Shaping a nanobody against a bacterial GDP-mannose pyrophosphatase

An aspartate on a loop, beside a largely nonpolar stretch of helix, marks this site on a bacterial GDP-mannose pyrophosphatase. Nothing here is measured: every structure and outcome is a computed prediction.

Target sequence: MKSDAFGVRASRSVYRGRILDVHEDTVRLPNGSEDVLEIVRHRGAAAVLPLYGPEDCQAGTGPDVVLLRQYRYAAGGTLWEAPAGKLDEGEAPESCAARELEEEAGIKASRLIPVTTLLTTPGFSDERVHLFLATGLQEGRQALEEHEVIECHRMPLAKAVALVLSGDIVDGKTVSLVLMAAIAPAVWGG

Starting nanobody, numbered sequentially rather than by an antibody scheme: QVQLQESGGGLVQAGGSLRLSCAASGSTLILINMGWYRQAPGKQRELVAHSSEGGRTKYADSVKGRFTISRDNAKNTVYLQMNSLKPEDTAVYYCNALMISPSFELFDYWGQGTQVTVSS

Modelled complex:
């Protein structure tokens, strides 16, 4: 059958570092041709946007979100980002989202709401970022590693949307989460 | 109910300077972008410069290096310092603010315009 004719024919490891796992895959494409594709393999990540609902805000000022200022050498500086991190081996995406939320922002959430799985750069990587919204927020314990450069900022969701629209937020997972929270409040109870 | 109050236009000789200001008042709205457009007779309105809530700036190519936009966040005021003015900078300059409400409605406000005339 034609479906069995598609896919990877051979895979060659080109570079395996602490972060990158680069392969050349020989692939039979759906049109019957073969090509050698450079693929960065990635085990996946979770990202989570924490939301304070109207009851946690002054009247007319909410809802609020928490975003991080995080230094990213590859991006040339500090970015606005939702809390996020790589999956540990065997870790479920929801568990990763909860762990990273607490470690990076010092927040626990009673409710994690899956939104979607984001493919970040499908042209050359299989990276998947599992997106969550978080509600029922409680104080937790922040646990930053010594060389992490992260600041937490609570702001109105409308301000986060303004930062997206002005181009001040450009990180793909963060743009997605902020806009999803704004456009579909029924999803998280807003 | 946002009101944009412009000031600082006038007549200046080529090579001179002017400083425009625009204050936004009367709002709980959140700024997305605020800045300046201009329109010369017989031409379409064009962006001159704007500044975002996050501090990003953008300039028309024709004014880069000569004009500087700045903000006073405490007063919701934007300034345009115009140096090395040329006759082709002659236009009506309009303050513009794009804003968003807490309920995510977009509002596009314009000032009345202020005339800048650069003589040779």
């Amino acid at each position: 059958m034609k479906s069995d004719a598609f896919g990877v024919r051979a895979s060659r490891s080109v570079y395996r570092g602490r972060i990158l796992d680069v392969h050349e895959d020989t692939v039979r494409l759906p049109n019957g041709s073969e090509d050698v594709l450079e693929i960065v393999r990635h085990r996946g990540a979770a990202a989570v946007l924490p939301l304070y609902g109207p009851e946690d805000c002054q009247a007319g000022t909410g809802p609020d979100v928490v975003l991080l200022r995080q230094y990213r050498y590859a991006a040339g500086g500090t970015l606005w980002e939702a809390p996020a991190g790589k999956l540990d081996e065997g870790e479920a995406p929801e568990s990763c989202a909860a762990r990273e939320l607490e470690e990076e922002a010092g927040i626990k959430a009673s409710r994690l709401i899956p939104v979607t799985t984001l493919l970040t750069t499908p042209g050359f990587s299989d990276e998947r970022v599992h997106l969550f919204l978080a509600t029922g927020l409680q104080e937790g314990r922040q646990a930053l590693e010594e060389h992490e450069v992260i600041e937490c900022h609570r702001m109105p969701l409308a301000k986060a949307v303004a930062l997206v629209l002005s181009g001040d937020i450009v990180d793909g997972k963060t743009v997605s989460l902020v806009l999803m929270a704004a456009i579909a409040p029924a999803v998280w109870g807003g | 109910q946002v009101q944009l109050q412009e000031s600082g236009g006038g007549l200046v000789q080529a090579g001179g300077s002017l400083r425009l200001s625009c204050a936004a008042s009367g709002s709980t709205l959140i700024l997305i972008n605020m800045g300046w457009y201009r329109q010369a007779p017989g031409k379409q309105r064009e962006l001159v410069a704007h500044s975002s809530e996050g501090g990003r700036t953008k300039y028309a190519d024709s004014v880069k290096g000569r004009f500087t936009i700045s903000r006073d966040n405490a007063k919701n005021t934007v300034y345009l310092q115009m140096n090395s003015l040329k006759p082709e900078d002659t236009a009506v300059y309009y303050c513009n603010a794009l804003m968003i409400s807490p309920s995510f409605e977009l509002f596009d406000y314009w000032g009345q315009g202020t005339q800048v005339t650069v003589s040779s």

At the start, that aspartate, target Asp168, hydrogen-bonds to Ser52 and the Gly54 backbone in the binder's CDR2 loop. Binder Arg56 lies along the same target loop, and binder Glu53 forms a salt bridge with target Lys159. Ile30 and Ile32 of CDR1 and Ile100 and Phe104 of CDR3 cover the helix. Each variant is built on the running best, initially this design, and compared with it.

1. Is the N33T, E53V variant a weaker or stronger partner for the target? Stronger, the prediction says. In CDR2, Val53 gives up the salt bridge to target Lys159, keeps contact with Leu163 and adds Ala162, nonpolar neighbours that plausibly suit valine. Binder position 33 only grazes target Ser166 either way. Neither mutation is tested alone, and both are carried forward.

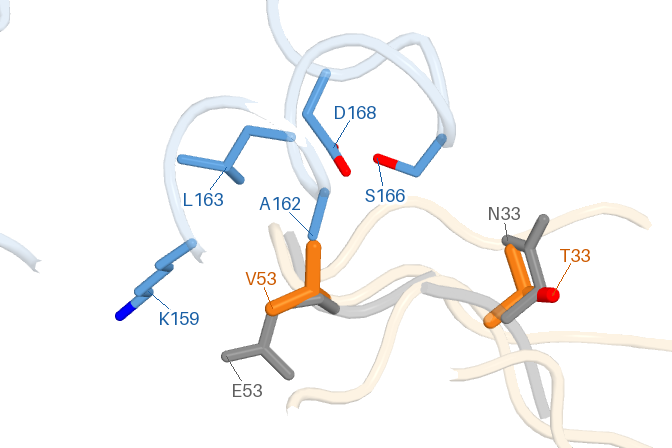
E53V and N33T near target Lys159, Ala162, Leu163 and Ser166, with old side chains gray, new ones orange and target residues blue. Here and below, any dashes link polar atoms that lie close in one sampled model; the text goes by what most predictions agree on, which may be fewer bonds.

2. Does predicted binding rise after L31F and I32T? No, it falls sharply. In CDR1, Ile32 rests against target Ala162, Leu165 and Ser166, whereas the smaller, more polar threonine loses Ser166. Binder position 31 merely brushes target Ala162 before and after, so thinner packing at 32 is the likelier cause. Both mutations are dropped.

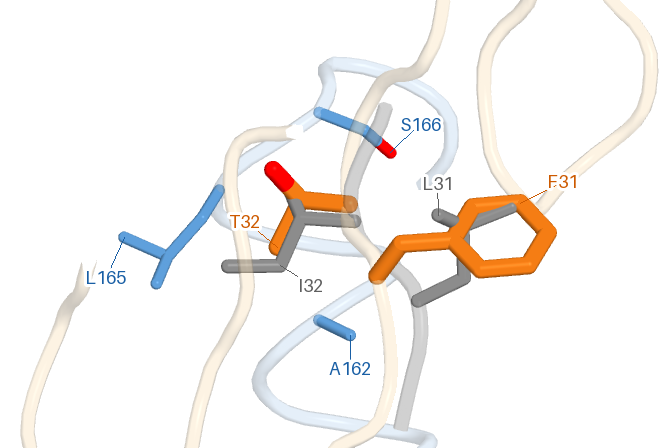
I32T and L31F beside target Ala162, Leu165 and Ser166.

3. Would the I32L, S52F, G54R variant bind better or worse than the running best? Far worse, by prediction, and it is set aside. It cannot be placed reliably on the target, so its contacts are unknown. Phenylalanine cannot reproduce the hydrogen bond from the binder's Ser52 hydroxyl to target Asp168, but reshaping position 32 or enlarging position 54 could also contribute.

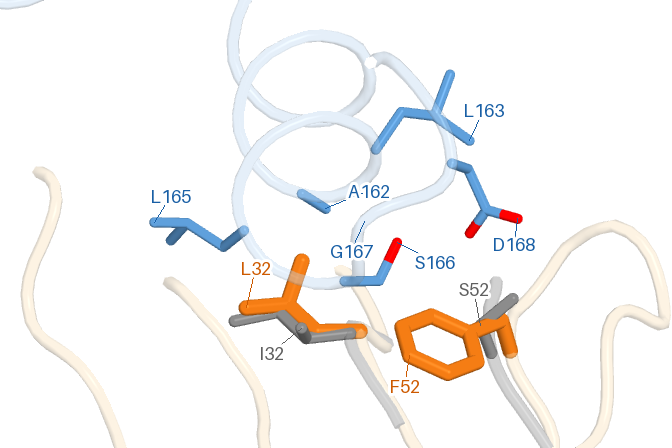
I32L and S52F laid onto the earlier design's pose, near target Ala162, Leu165, Ser166 and Asp168.

4. With V53D, L98K and E105R, does the binder become less sticky toward the target? No, it is predicted to be about equally sticky. Binder Asp53 trades packing against target Ala162 and Leu163 for a salt bridge to Lys159, while binder Gly54 loses its hydrogen bond to target Asp168. Gains and losses may cancel. CDR3 positions 98 and 105 make no lasting contact in either form. The running best stays.

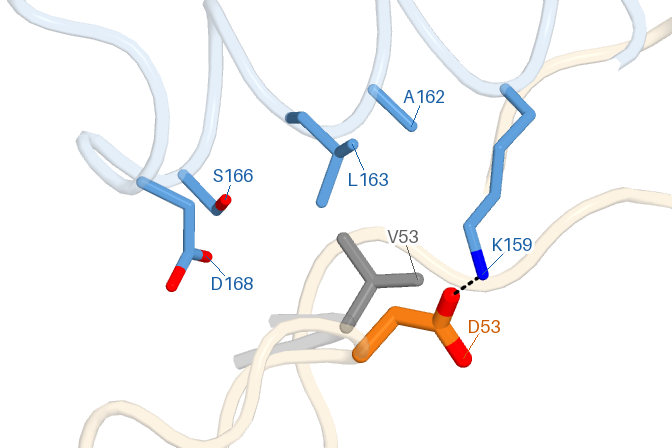
V53D among target Lys159, Ala162, Leu163 and Asp168.

5. Is the P102Y, L106I variant a weaker or stronger partner? Stronger, as modelled. In CDR3, Pro102 hardly reaches target Ala158, but tyrosine's broad ring lies against target Gly60, Thr61 and Pro156. Binder Ile106 settles onto target Leu165, which leucine only skimmed, and binder Thr33 now presses on target Ser166, although binder Arg56 loses its packing with target Gly167. The wider contact surface probably explains the gain. Both mutations are kept.

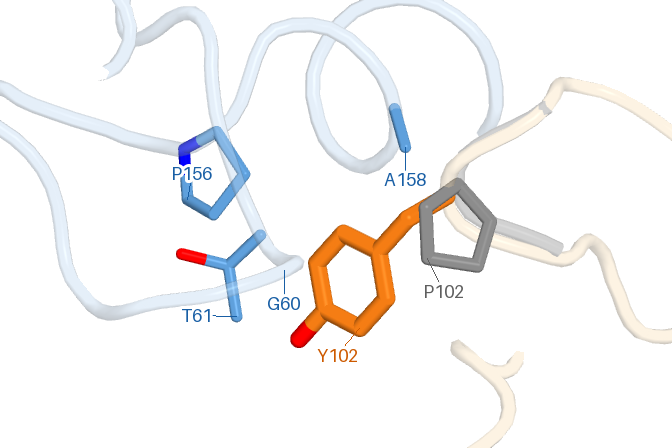
P102Y with target Gly60, Thr61, Pro156 and Ala158.

6. Does computed binding rise after I32S and T33N? No, it drops steeply. Binder Ser32 hydrogen-bonds to the backbone of target Ala162 and Ser166 but loses isoleucine's packing against Leu165 and Ser166. Binder Asn33 lets go of Ser166 too. The new hydrogen bonds, and an added contact between binder Ile100 and target Ala162, apparently cannot replace that packing. Neither mutation is kept.

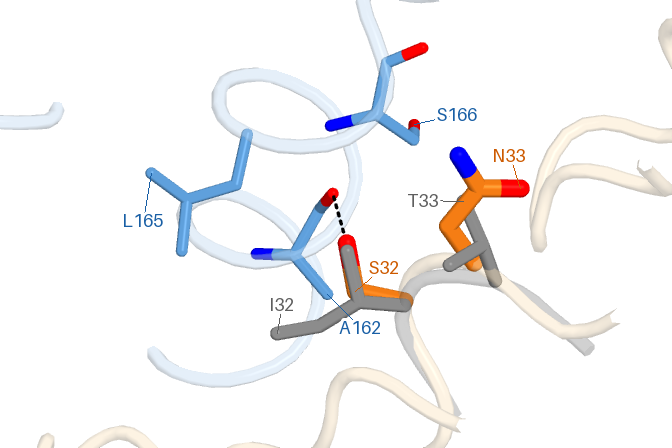
I32S and T33N facing target Ala162, Leu165 and Ser166.

7. Would the I100L, Y102E variant bind better or worse than the running best? Much worse, according to the prediction. Binder Leu100 extends its contacts from target Val161 to Ala162 and Leu165 as well. However, Glu102 holds none of the surface that tyrosine covered, and binder Ile30 slips off target Lys159. Losing the ring seems to outweigh any benefit at position 100, and the variant is discarded.

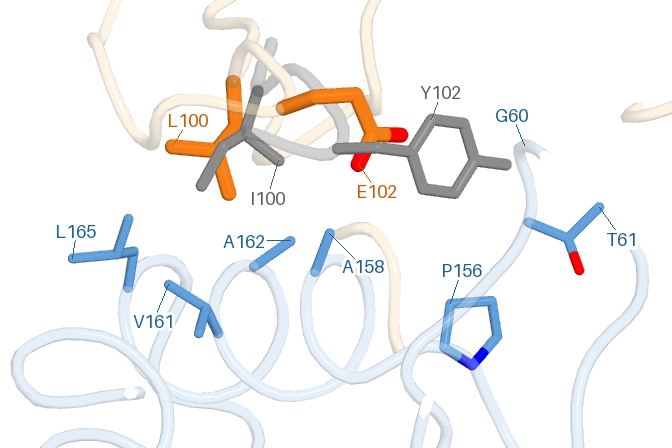
I100L and Y102E near target Gly60, Thr61, Pro156, Val161, Ala162 and Leu165.

8. With S52D and I106T, does the binder become less sticky? Yes, it is expected to be far less sticky. No dependable bound arrangement emerges, so any explanation rests on the earlier contacts. Aspartate would put a negative charge where binder Ser52 hydrogen-bonds to the likewise negative target Asp168, and threonine at 106 would offer target Leu165 less nonpolar surface. The running best is unchanged.

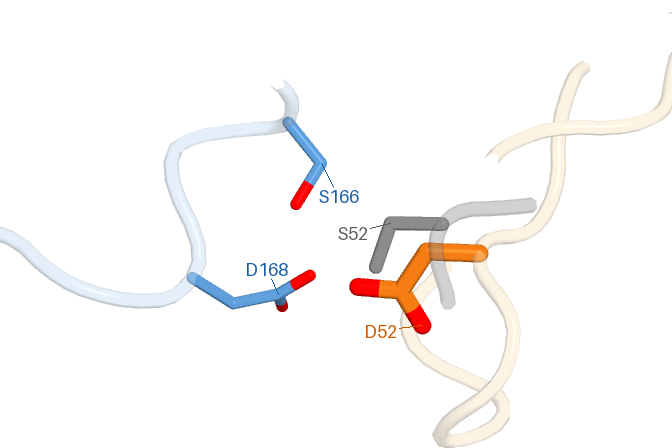
S52D superimposed on the earlier design's pose, beside target Ser166 and Asp168.

9. Is the G54H, Y102D, F104L variant a weaker or stronger partner? Far weaker, as computed. Binder His54 meets target Leu163 but forfeits the backbone hydrogen bond to Asp168. In CDR3, Asp102 only grazes target Ala158, and Leu104 keeps Ala158 and Ala182 while losing Leu157 and Val161. Binder Val53 and Ile106 lose their packing too, though Arg56 regains target Gly167. With losses so widespread, no single mutation can be blamed, and none is retained.

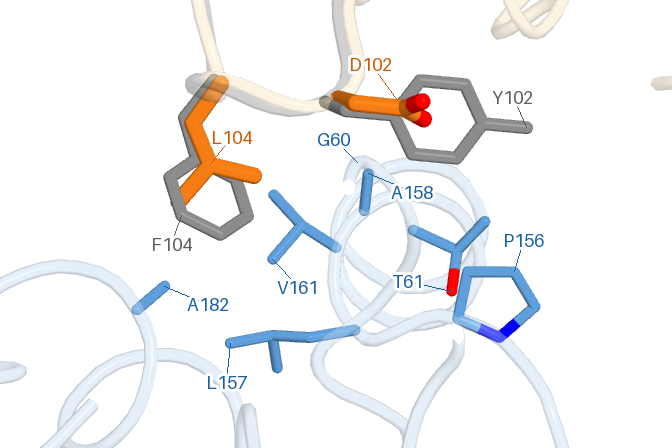
F104L and Y102D with target Thr61, Pro156, Leu157, Ala158, Val161 and Ala182.

10. Does modelled binding rise after G54S and F104A? No, it falls a long way. Binder Phe104 covers the nonpolar patch of target Leu157, Ala158, Val161 and Ala182, where alanine's methyl group makes no stable contact. Binder Ser54 still hydrogen-bonds to target Asp168, although neighbouring Val53 loses target Ala162. Uncovering the patch is probably the main cost. Both mutations are left behind.

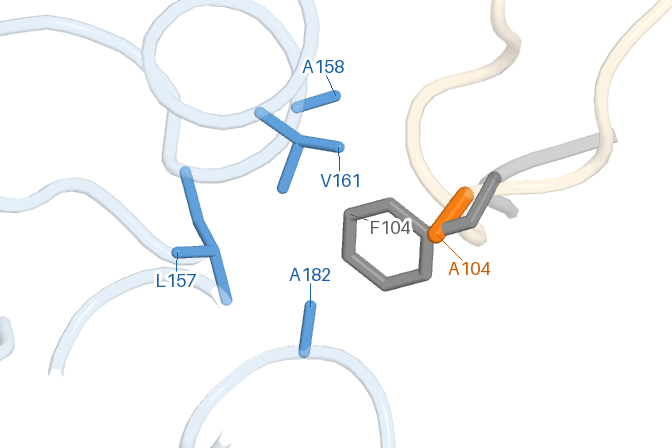
F104A at target Leu157, Ala158, Val161 and Ala182.

11. Would the V53S, G54L, F104Y variant bind better or worse than the running best? Better, by prediction. Binder Leu54 exchanges glycine's backbone hydrogen bond for packing against target Trp80, Leu163 and Asp168, while Ser53 only brushes target Lys159 and Leu163. Binder Tyr104 covers the same patch as phenylalanine, and Arg56 again rests on target Gly167. Leucine's added nonpolar contact is a plausible source of the gain, but it is not isolated. All three mutations are carried forward.

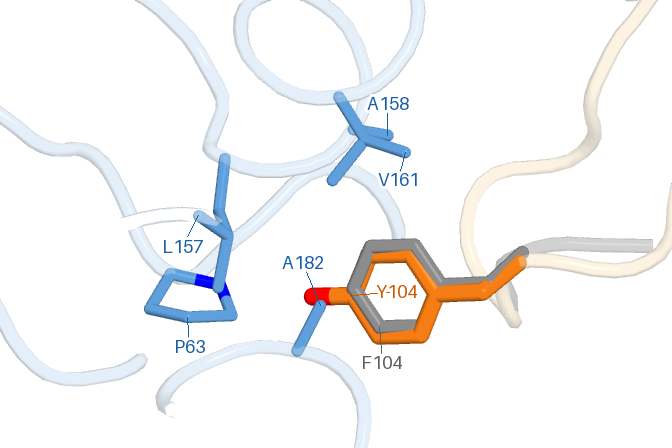
F104Y among target Pro63, Leu157, Ala158, Val161 and Ala182.

12. With R56F and Y102E, does the binder become less sticky? Yes, much less sticky in the prediction. Binder Arg56 hydrogen-bonds to the backbone of target Ser166 and Gly167. Phenylalanine lies against those residues without such bonds and loses contact with Asp168. Binder Tyr102, by now seated on target Thr61, Pro156 and Ala158, gives way to a glutamate that just skims target Gly60, Gly62 and Ala158. Either loss could matter, and neither mutation is adopted.

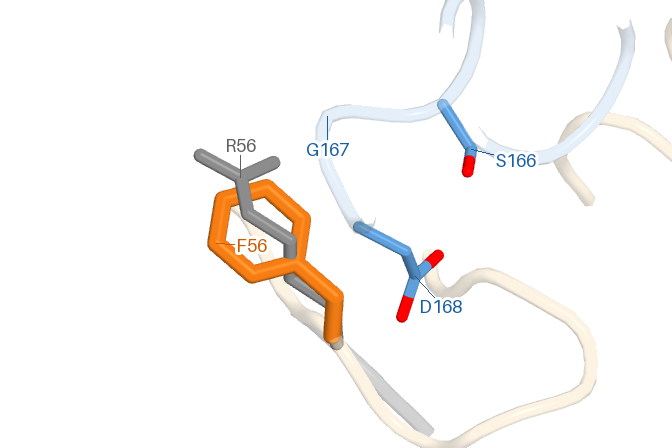
R56F alongside target Ser166, Gly167 and Asp168.

13. Is the S53D, Y102G variant a weaker or stronger partner? Weaker, the modelling suggests. Binder Asp53 forms a salt bridge with target Lys159, but Gly102, lacking a side chain, keeps only a faint touch on target Ala158. Binder Leu54 also loses target Asp168. The salt bridge seems insufficient to offset the missing packing, and the running best stands.

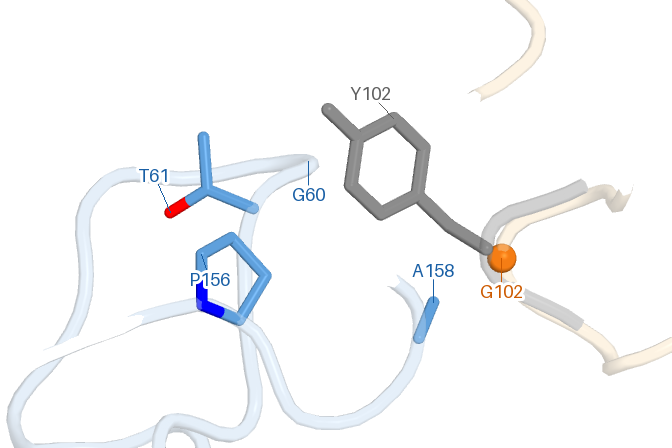
Y102G near target Gly60, Thr61, Pro156 and Ala158.

14. Does predicted binding rise after Y102Q and Y104L? No, it falls. Binder Gln102 makes only glancing contact with target Gly60, Gly62, Pro156 and Ala158. Binder Leu104 again misses target Leu157 and Val161, and binder Ile106 comes away from target Leu165. Flat aromatic rings appear to cover these surfaces better than the replacements do. The variant is not kept.

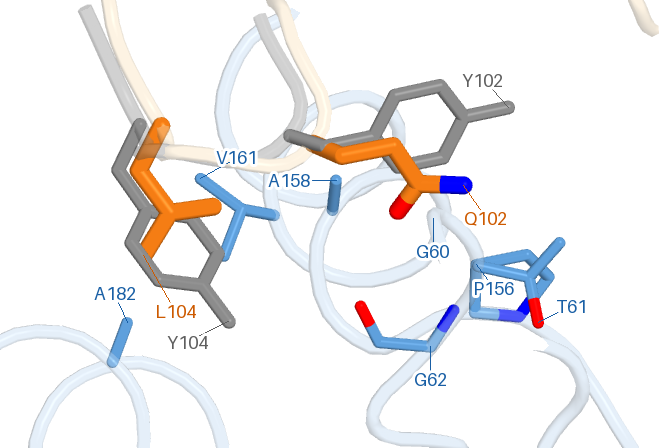
Y104L and Y102Q with target Gly60, Gly62, Pro156, Ala158, Val161 and Ala182.

15. Would the L31I, T33V, S101L variant bind better or worse than the running best? Worse, as computed. Binder positions 31 and 101 still only graze target Ala162 and Ala158 respectively, and Val33 sits against target Ser166 as threonine did. The contacts do not explain this decline. None of the mutations is carried forward.

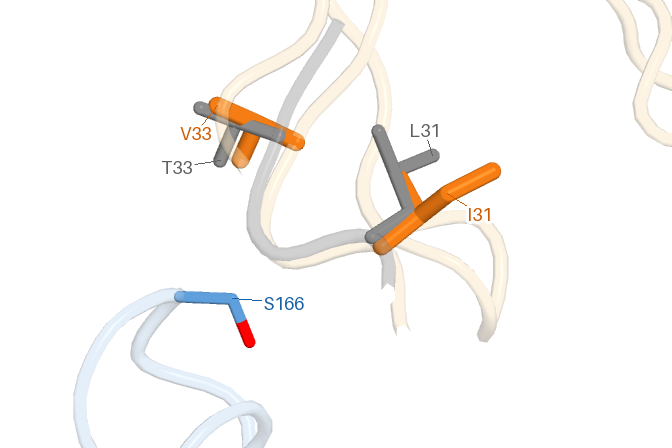
T33V and L31I shown with target Ser166.

The best design overall is variant 11, which is predicted to bind far better than the start and has a confidently modelled interface. Relative to the start, it carries N33T, E53S, G54L, P102Y, F104Y and L106I.

Final sequence: QVQLQESGGGLVQAGGSLRLSCAASGSTLILITMGWYRQAPGKQRELVAHSSSLGRTKYADSVKGRFTISRDNAKNTVYLQMNSLKPEDTAVYYCNALMISYSYEIFDYWGQGTQVTVSS

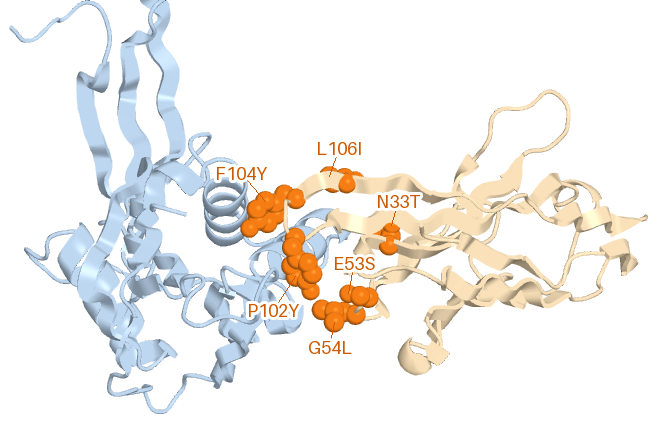
The whole final complex, with the target pale blue, the binder pale orange and side chains that differ from the start as orange spheres.

Against this target, the predictions favor broad nonpolar coverage of the helix, with hydrogen bonds along the Asp168 loop. In CDR3, that means tyrosine at 102 against target Thr61 and Pro156, and phenylalanine or tyrosine at 104 over target Leu157, Ala158, Val161 and Ala182. Binder isoleucines at 30, 32, 100 and 106 complete the helix contact, with Thr33 beside target Ser166. In CDR2, the favored set is Ser52 bonding to target Asp168, Leu54 reaching target Trp80 and Leu163, and Arg56 bonding to the target loop's backbone. Binder position 53 seems more tolerant, and its salt bridge to target Lys159 appears dispensable.

The predictions disfavor small polar residues at binder position 32, loss of the ring at 102 or 104, a bulky or acidic residue at 52, and loss of hydrogen bonding at 56. Because every variant combines mutations, these preferences for individual positions remain inferences.